User: The target is Cytosolic fatty-acid binding proteins domain-containing protein, from Plakobranchidae.

Target sequence: MEALHGKWKLDKSKNINVEEFLTAQGYPQDLVAQVSASEGTFEATPDNGKTRVVITSSGQPSTSHLVTLDEPFQLSTPEGIVLTCKCTLEGQGRFREHYSNAAQGVEFTTVREVKGKTMKTETTAKGGCMTQVFNKV

Starting antibody Fv, numbered sequentially along each chain: VH: EVQLVESGGGLVQPGGSLRLSCAASGFTLSLYDMHWVRQAPGKGLEWVGALYLFDRNYYNSNLKSRFTISRDTSKNTVYLQMNSLRAEDTAVYYCARQRGLFARAGMAYWGQGTLVTVSS VL: DIQMTQSPSSLSASVGDRVTITCRASESVGYNFSWYQQKPGKAPKLLIYNADDLKSGVPSRFSGSGSGTDFTLTISSLQPEDFATYYCKQYHRNTYTFGQGTKVEIK

Predicted starting complex, target first:
């Protein structure tokens, strides 16, 4: 988790397939362009043996949650949907994150990789994959 | 268990108004997109509209000026207000909920429908 | 406005036949696609969601395929209880559209 510590800002110019991915998942279409255009930050800090992650996105309240590697945790979306989440270390600065809510038909996987001051995410679900890039600030 | 029960159908004159109700049970109404779907006698299914999360309304483009979908979460009930009714609005009206949050999950829960007849 | 073309509008088949029904969307809908069965006087019943996922309790002789614009429902060996009308449904740009329906009748 130490590789993730710090504050990271989304570089929207490097988005790959974000709108296409959200559309393919059936995300509310009137919100797809807004979400794709949003500014966003990811901030990870140590918190009493765990890692606190704070995520901001334009036009939405910030979210905060605690992560422990290899242990399931819960994340509430702004819509009030609870996701079961698990983060696994795959290598130096490389993480695999699994998210699901079976009752809601939600399942996706994010691979997060830090190289220097760049953090790249690849999110995959049935029928698509999207890429986002963050720069350390 | 998830249940949807439509009510409020009946005979109405052209130009009249009618409000249909869909009483929902077995789930939290505000967490799901709720739909109205109609079927004219001997015809196929036609999507009327939906009330999406965050109270966003979308309608079949031919109907949106005359029909309004709303909800009362305290009564766990969805409404379809129909105005300026025409003979071609005669149909069985179904209330439906998706299996899950996203459109790809399909409409798994349907009521039994309520008949609206628009006739002079 | 997206157009949905469902084919055929009707067909006659015998018990044991393989039946194929198709739908074409005028624009890509990805996997935002489902199939429904309806018998006279009843509400529709979901068969296939997410284009090719079988709903729990639906017999395995039903299958869905396709993504994007072209979708197929297959009944591998038609049974007496399968004589019904079948509808496809898509989601695109905040709106839903059903196909016109396919009536499957006994030959």
């Amino acid at each position: 988790m130490e590789a993730l510590h710090g504050k990271w800002k989304l570089d929207k110019s490097k988005n790959i397939n974000v709108e296409e991915f959200l559309t393919a998942q059936g995300y509310p279409q009137d919100l797809v362009a807004q979400v794709s255009a949003s500014e966003g930050t990811f901030e990870a800090t140590p918190d009493n043996g765990k890692t606190r992650v704070v995520i901001t996105s334009s036009g939405q309240p910030s979210t905060s949650h605690l992560v422990t590697l290899d242990e399931p945790f819960q994340l509430s979306t702004p819509e009030g949907i609870v996701l079961t989440c698990k983060c696994t270390l795959e290598g130096q600065g490389r993480f695999r994150e699994h998210y699901s809510n079976a009752a809601q038909g939600v399942e996706f996987t994010t691979v997060r990789e830090v190289k220097g001051k760049t953090m790249k995410t690849e999110t995959t679900a049935k029928g698509g994959c999207m890429t986002q890039v963050f720069n350390k600030v | 268990e998830v249940q949807l029960v439509e009510s409020g159908g009946g005979l109405v004159q052209p130009g009249g108004s009618l409000r249909l109700s869909c009483a929902a049970s077995g789930f939290t109404l505000s967490l799901y997109d709720m739909h109205w779907v109609r079927q004219a006698p001997g015809k196929g299914l036609e999507w009327v509209g939906a009330l999406y999360l965050f109270d966003r309304n979308y309608y079949n483009s031919n109907l949106k000026s005359r029909f309004t979908i709303s909800r009362d979460t305290s009564k766990n009930t969805v409404y379809l207000q129909m105005n300026s009714l025409r003979a071609e609005d005669t149909a069985v009206y179904y209330c439906a909920r998706q299996r899950g949050l996203f459109a790809r999950a399909g409409m798994a829960y349907w009521g039994q429908g309520t008949l609206v007849t628009v006739s002079s | 406005d997206i157009q949905m073309t469902q084919s055929p509008s009707s067909l006659s088949a015998s018990v044991g036949d393989r039946v194929t029904i198709t739908c074409r969307a005028s624009e890509s809908v990805g996997y935002n696609f489902s199939w429904y069965q309806q018998k006279p006087g009843k509400a529709p019943k979901l068969l296939i969601y997410n284009a090719d996922d079988l709903k729990s309790g639906v017999p395995s002789r039903f299958s869905g395929s396709g993504s994007g614009t072209d979708f197929t429902l297959t009944i591998s060996s038609l049974q007496p209880e399968d004589f019904a009308t079948y509808y496809c449904k898509q989601y695109h740009r905040n709106t839903y559209t059903f196909g016109q329906g396919t009536k499957v009748e006994i030959k």

Model: All structures and binding changes here are a model's predictions, not measurements.

User: Would VH L101G make predicted binding worse or better?

Model: Worse. In CDR-H3, L101 rests against target I81 and hydrogen bonds through its backbone to target Q104. With glycine, the model cannot place the antibody reliably. Removing the side chain probably costs hydrophobic contact and loosens the loop. The starting design remains the template, the best design so far and the one each step builds on.

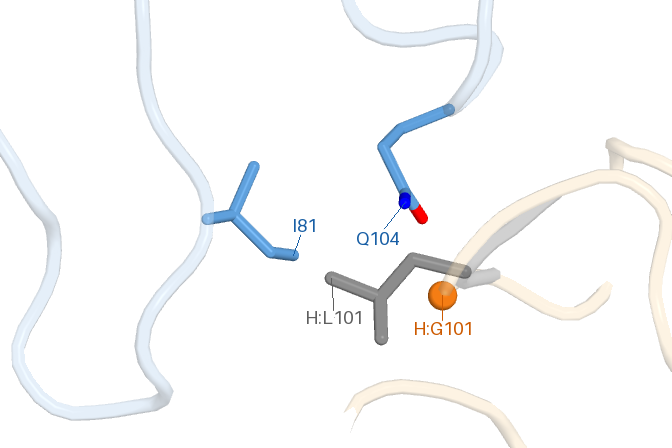
VH L101G beside target I81 and Q104, with the old side chain in gray, the new in orange and target residues in blue. Dashes in these pictures mark polar contacts in a single prediction; only those that persist from model to model count as bonds in the text.

User: How does VH R56P compare with the template in predicted affinity?

Model: It matches it closely. R56, in CDR-H2, lies against target D30 and L31 and forms a salt bridge with D30, which proline only grazes. The pose shifts, and the hydrogen bonds from VH Y58 to target D30 and VH R104 to target Q25 disappear. VH D55 gains bonds to the backbone of target Q29 and D30, though it nears D30's like charge. Gains and losses may cancel, and the template stays.

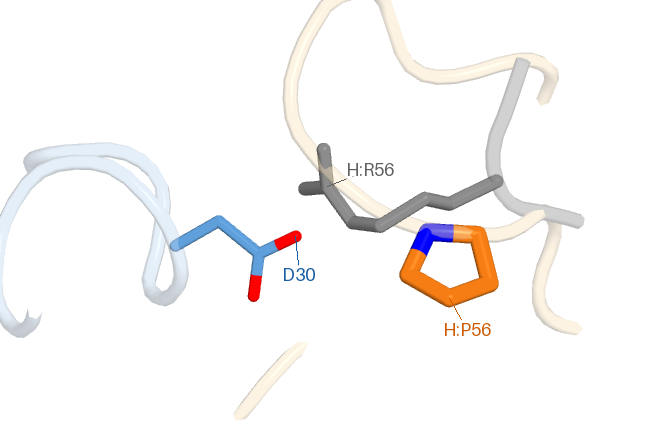
VH R56P near target D30, with the old binder laid onto the new pose.

User: Does VH R99M make the modelled association less stable?

Model: No, it becomes more stable. R99, in CDR-H3, only brushes target A103 and G105, whereas methionine settles against A103 and Q104. A flexible, uncharged side chain plausibly suits this uncharged patch better. Nearby, VH L31 reaches target E79 and VH A103 reaches target G26, although VH L101 loses a backbone bond to target Q104. R99M joins the template.

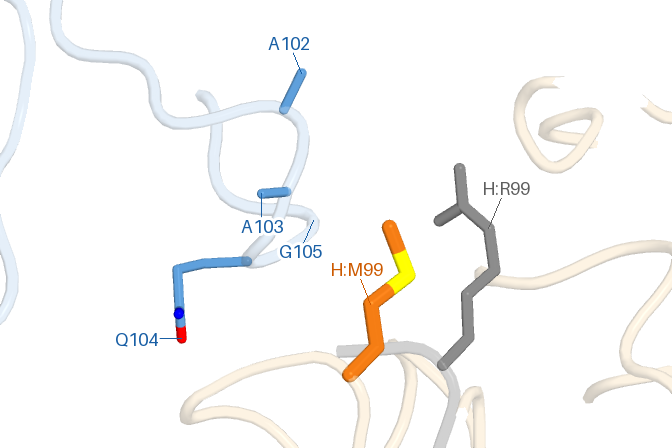
VH R99M beside target A102, A103, Q104 and G105.

User: Would VH R104W/VL N32W be expected to weaken or strengthen binding?

Model: Weaken it greatly. VH R104 hydrogen bonds to target Q25 and lies against it, while VL N32, in CDR-L1, skims target T23 to G26. The variant has no dependable pose. Two bulky rings may crowd this helix end, but their effects cannot be separated. Neither is kept.

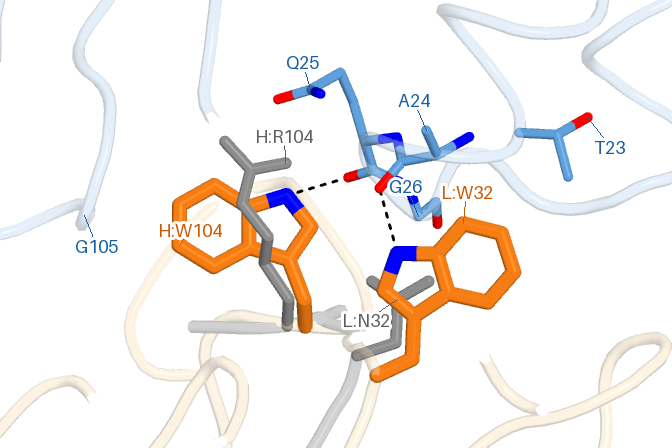
VH R104W/VL N32W with target T23 to G26 and G105.

User: Where does the predicted affinity of VH M99Y/VL Y31E stand against the template?

Model: It falls far short. VH M99 sits against target A103 and Q104, and VL Y31, in CDR-L1, covers target K126 and G127. No trustworthy pose emerges after the change. Tyrosine may be too rigid for the methionine's place, or glutamate may poorly replace a ring, even near a lysine. Both are dropped.

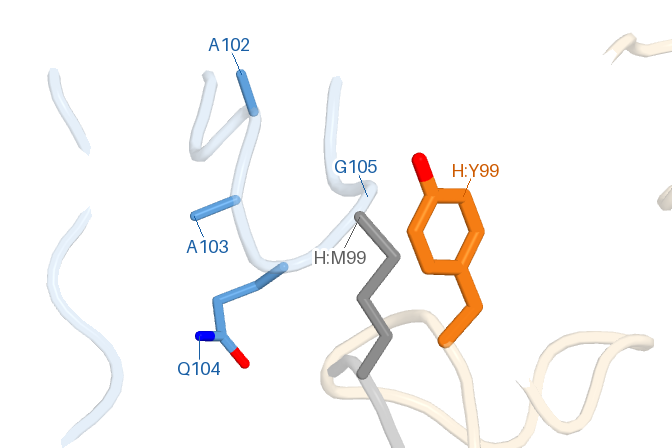
VH M99Y beside target A102, A103, Q104 and G105.

User: Does VH F102L/VL N32L destabilize the predicted complex?

Model: No, it stabilizes it. In CDR-H3, F102 contacts target Q25, Y27 and V106, while leucine contacts Q25, G26 and Y27. VL L32 fits against target A24 and G26, which asparagine only skimmed. VH L101 regains its backbone bond to target Q104, and VH L31 leaves target E79. Medium-sized hydrophobic side chains seem to suit the surface around target G26, though neither mutation can take the credit alone. Both enter the template.

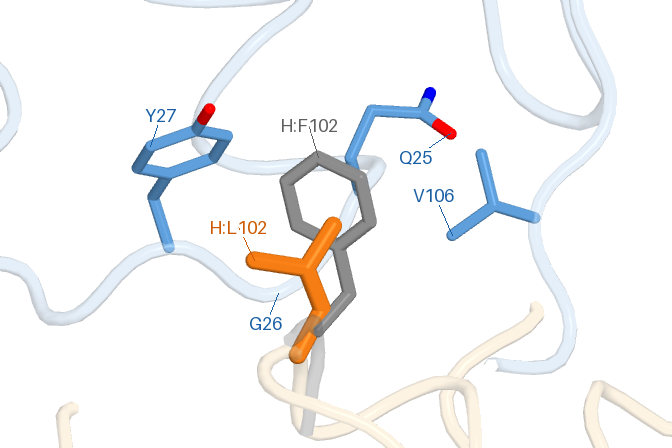
VH F102L with target Q25, G26, Y27 and V106.

User: Would VL Y31F/Y49F/N50D/R93D make modelled binding worse or better?

Model: Much worse, although the direct contacts hardly change. F31 still covers target K126 and G127, framework residue F49 still meets target G105, and D50 in CDR-L2 keeps its backbone bond to K126. In CDR-L3, D93 loses arginine's faint contact with target Q29, and VH L101 loses its bond to target Q104. These differences do not readily explain so large a drop. Crowding of negative charge beside VL D52 and D53 is one possibility. The template is unchanged.

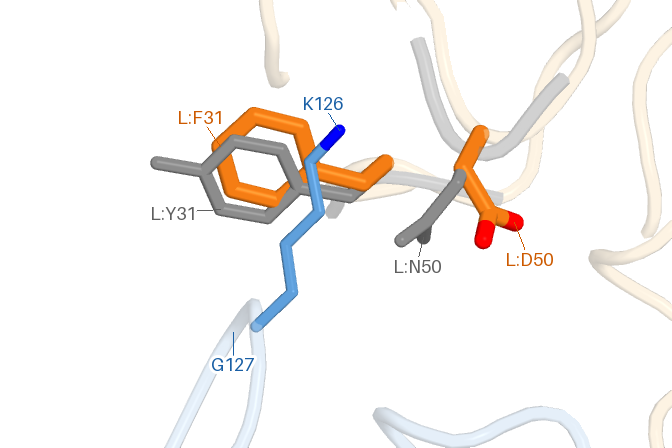
VL Y31F/N50D beside target K126 and G127.

User: How does VH A105R/VL Y31F compare in computed affinity?

Model: It falls short of the template. VH A105, in CDR-H3, only grazes target Q104, while arginine reaches the backbone of target Q25 and G105 and hydrogen bonds there. VL F31 keeps tyrosine's contacts, but VH M99 loses target A103. The new bonds may not repay the cost of burying a charge, though the contacts leave the cause uncertain. The pair is not adopted at this step.

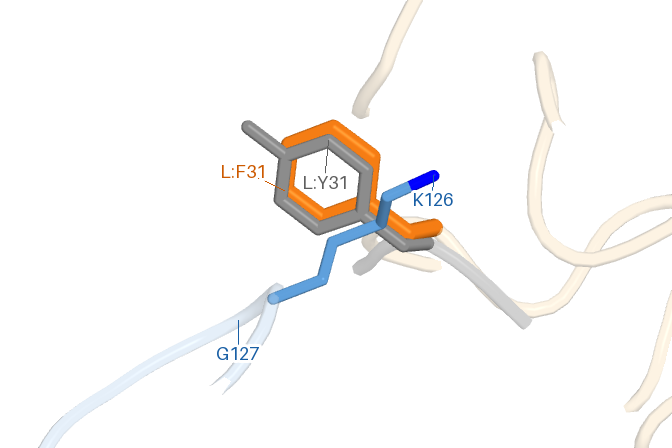
VL Y31F beside target K126 and G127.

User: Does VH R104I make the predicted association less stable?

Model: Yes, much less. Isoleucine still touches target Q25 but cannot form arginine's hydrogen bond to it. That bond also vanishes with VH R56P at no net cost, so it may not be the whole explanation. Arginine's reach and charge probably matter here, which would also fit the result for the tryptophan pair. R104 stays.

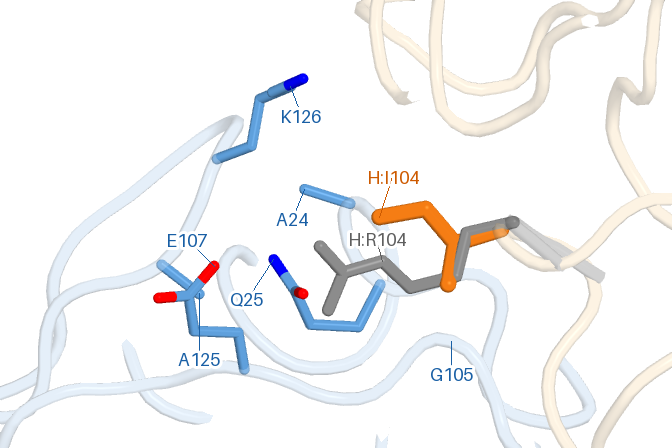
VH R104I with target A24, Q25, G105, E107, A125 and K126.

User: Would VL G30R be predicted to hurt binding or help it?

Model: Neither. G30, in CDR-L1, has no lasting contact with the target, and arginine adds one with target A24. A peripheral contact may be worth too little to offset restraining a long side chain. The template keeps glycine.

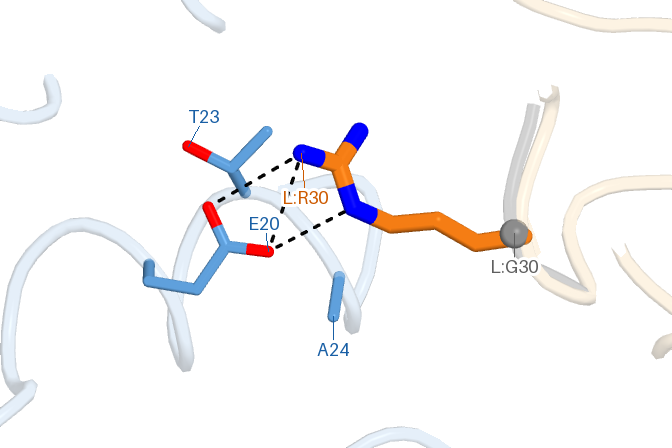
VL G30R near target E20, T23 and A24.

User: How does the expected affinity of VL Y31A/N94D compare with the template's?

Model: It is lower. A31 still touches target K126 but gives up G127, and VL Y49 loses target G105. In CDR-L3, D94 keeps asparagine's bond to the backbone of target Q29 and adds contact with P28. VL Y91 and R93 also gain hydrogen bonds, to target Y27 and Q29. Losing the ring at VL 31 may outweigh these gains, or the new negative charge may sit poorly near target D30. Neither mutation is retained.

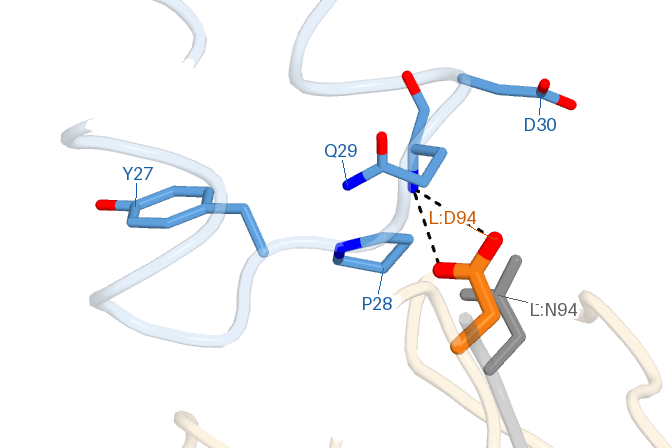
VL N94D with target Y27, P28, Q29 and D30.

User: Does VH R56L reduce the computed stability of the complex?

Model: No, stability is about the same. Leucine only brushes target P28, D30 and L31, and the salt bridge to D30 is gone, while VH Y52 gains contact with P28. Together with the proline result, this suggests that the salt bridge contributes little or is easily compensated. The template stays.

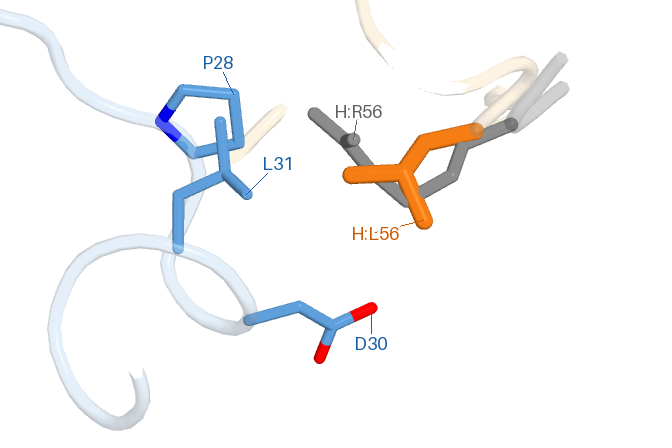
VH R56L near target P28, D30 and L31.

User: Would VH F54Y/L101V/A105R with VL Y31F make predicted binding worse or better?

Model: Better. In CDR-H2, F54 has no lasting contact in the template, whereas tyrosine lies against target P28 and L31. VH V101 preserves leucine's contacts with target E79 and I81 and the backbone bond to Q104. VH R105 again bonds to the backbone of target Q25 and G105, and VL F31 extends over target A24 and Q25 as well as K126 and G127. VH R56 eases away from target D30, and VL L32 from target A24.

VH A105R/VL Y31F on its own lowers predicted affinity, so adding VH F54Y/L101V makes the difference, perhaps by letting the loops seat differently. Their individual shares are unknown. All four mutations enter the template.

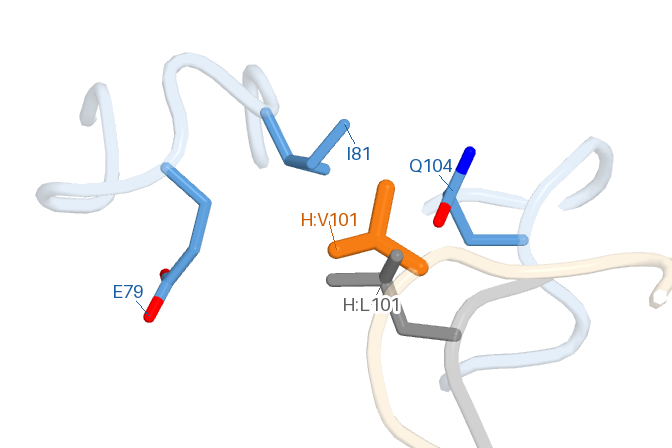
VH L101V beside target E79, I81 and Q104.

User: How does VH L102G/R105H with VL L32I/Y49F compare in predicted affinity?

Model: It falls far below the template. VH L102 contacts target Y27, L31 and E79, while glycine only grazes Y27. VH H105 loses arginine's hydrogen bonds and makes no stable contact. VH M99 gains a backbone bond to target Q104 as VH V101 loses its own, and M99 leaves target A103 and G105. VL I32 and F49 keep their contacts with target G26 and G105. The CDR-H3 mutations are therefore the likelier cause, though none is isolated. All are discarded.

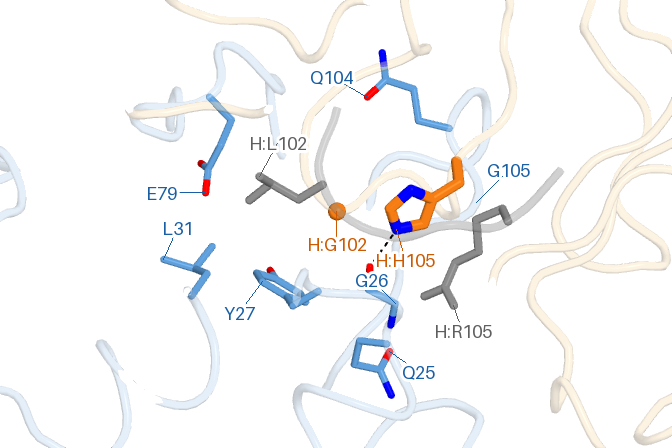
VH L102G/R105H with target Q25, G26, Y27, L31, E79, Q104 and G105.

User: Which design is best overall?

Model: The one carrying VH F54Y/R99M/L101V/F102L/A105R and VL Y31F/N32L. It is predicted to bind far better than the start, with moderate confidence in the modelled interface.

Final sequences: VH: EVQLVESGGGLVQPGGSLRLSCAASGFTLSLYDMHWVRQAPGKGLEWVGALYLYDRNYYNSNLKSRFTISRDTSKNTVYLQMNSLRAEDTAVYYCARQMGVLARRGMAYWGQGTLVTVSS VL: DIQMTQSPSSLSASVGDRVTITCRASESVGFLFSWYQQKPGKAPKLLIYNADDLKSGVPSRFSGSGSGTDFTLTISSLQPEDFATYYCKQYHRNTYTFGQGTKVEIK

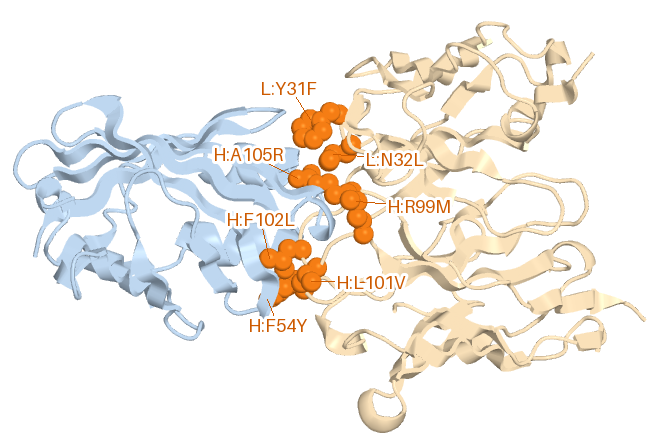
The final complex, with the target in pale blue, the binder in pale orange and side chains that differ from the start as orange spheres.

User: What does this target want from a binder?

Model: The predictions favor a CDR-H3 with medium-sized hydrophobic side chains: methionine at VH 99 against target A103 to G105, valine or leucine at VH 101 against target I81, and leucine at VH 102 against target Y27. They favor keeping arginine at VH 104, by target Q25 to P28. Arginine at VH 105 bonds to the target backbone, but appears in an improved design only alongside VH Y54, which covers target P28 and L31, and VH V101.

On VL, the favored design has an aromatic ring at 31 over target K126 and G127, leucine at 32 against target G26, and D52 and D53 forming salt bridges with target K126. VH 56 and VL 30 tolerate the changes tried without gaining from them.

The predictions argue against glycine at VH 101 and isoleucine at VH 104. Less certainly, because these come in combinations, they disfavor glycine at VH 102, large rings at VH 99, VH 104 or VL 32, losing the ring at VL 31, and adding acidic residues to the VL loops.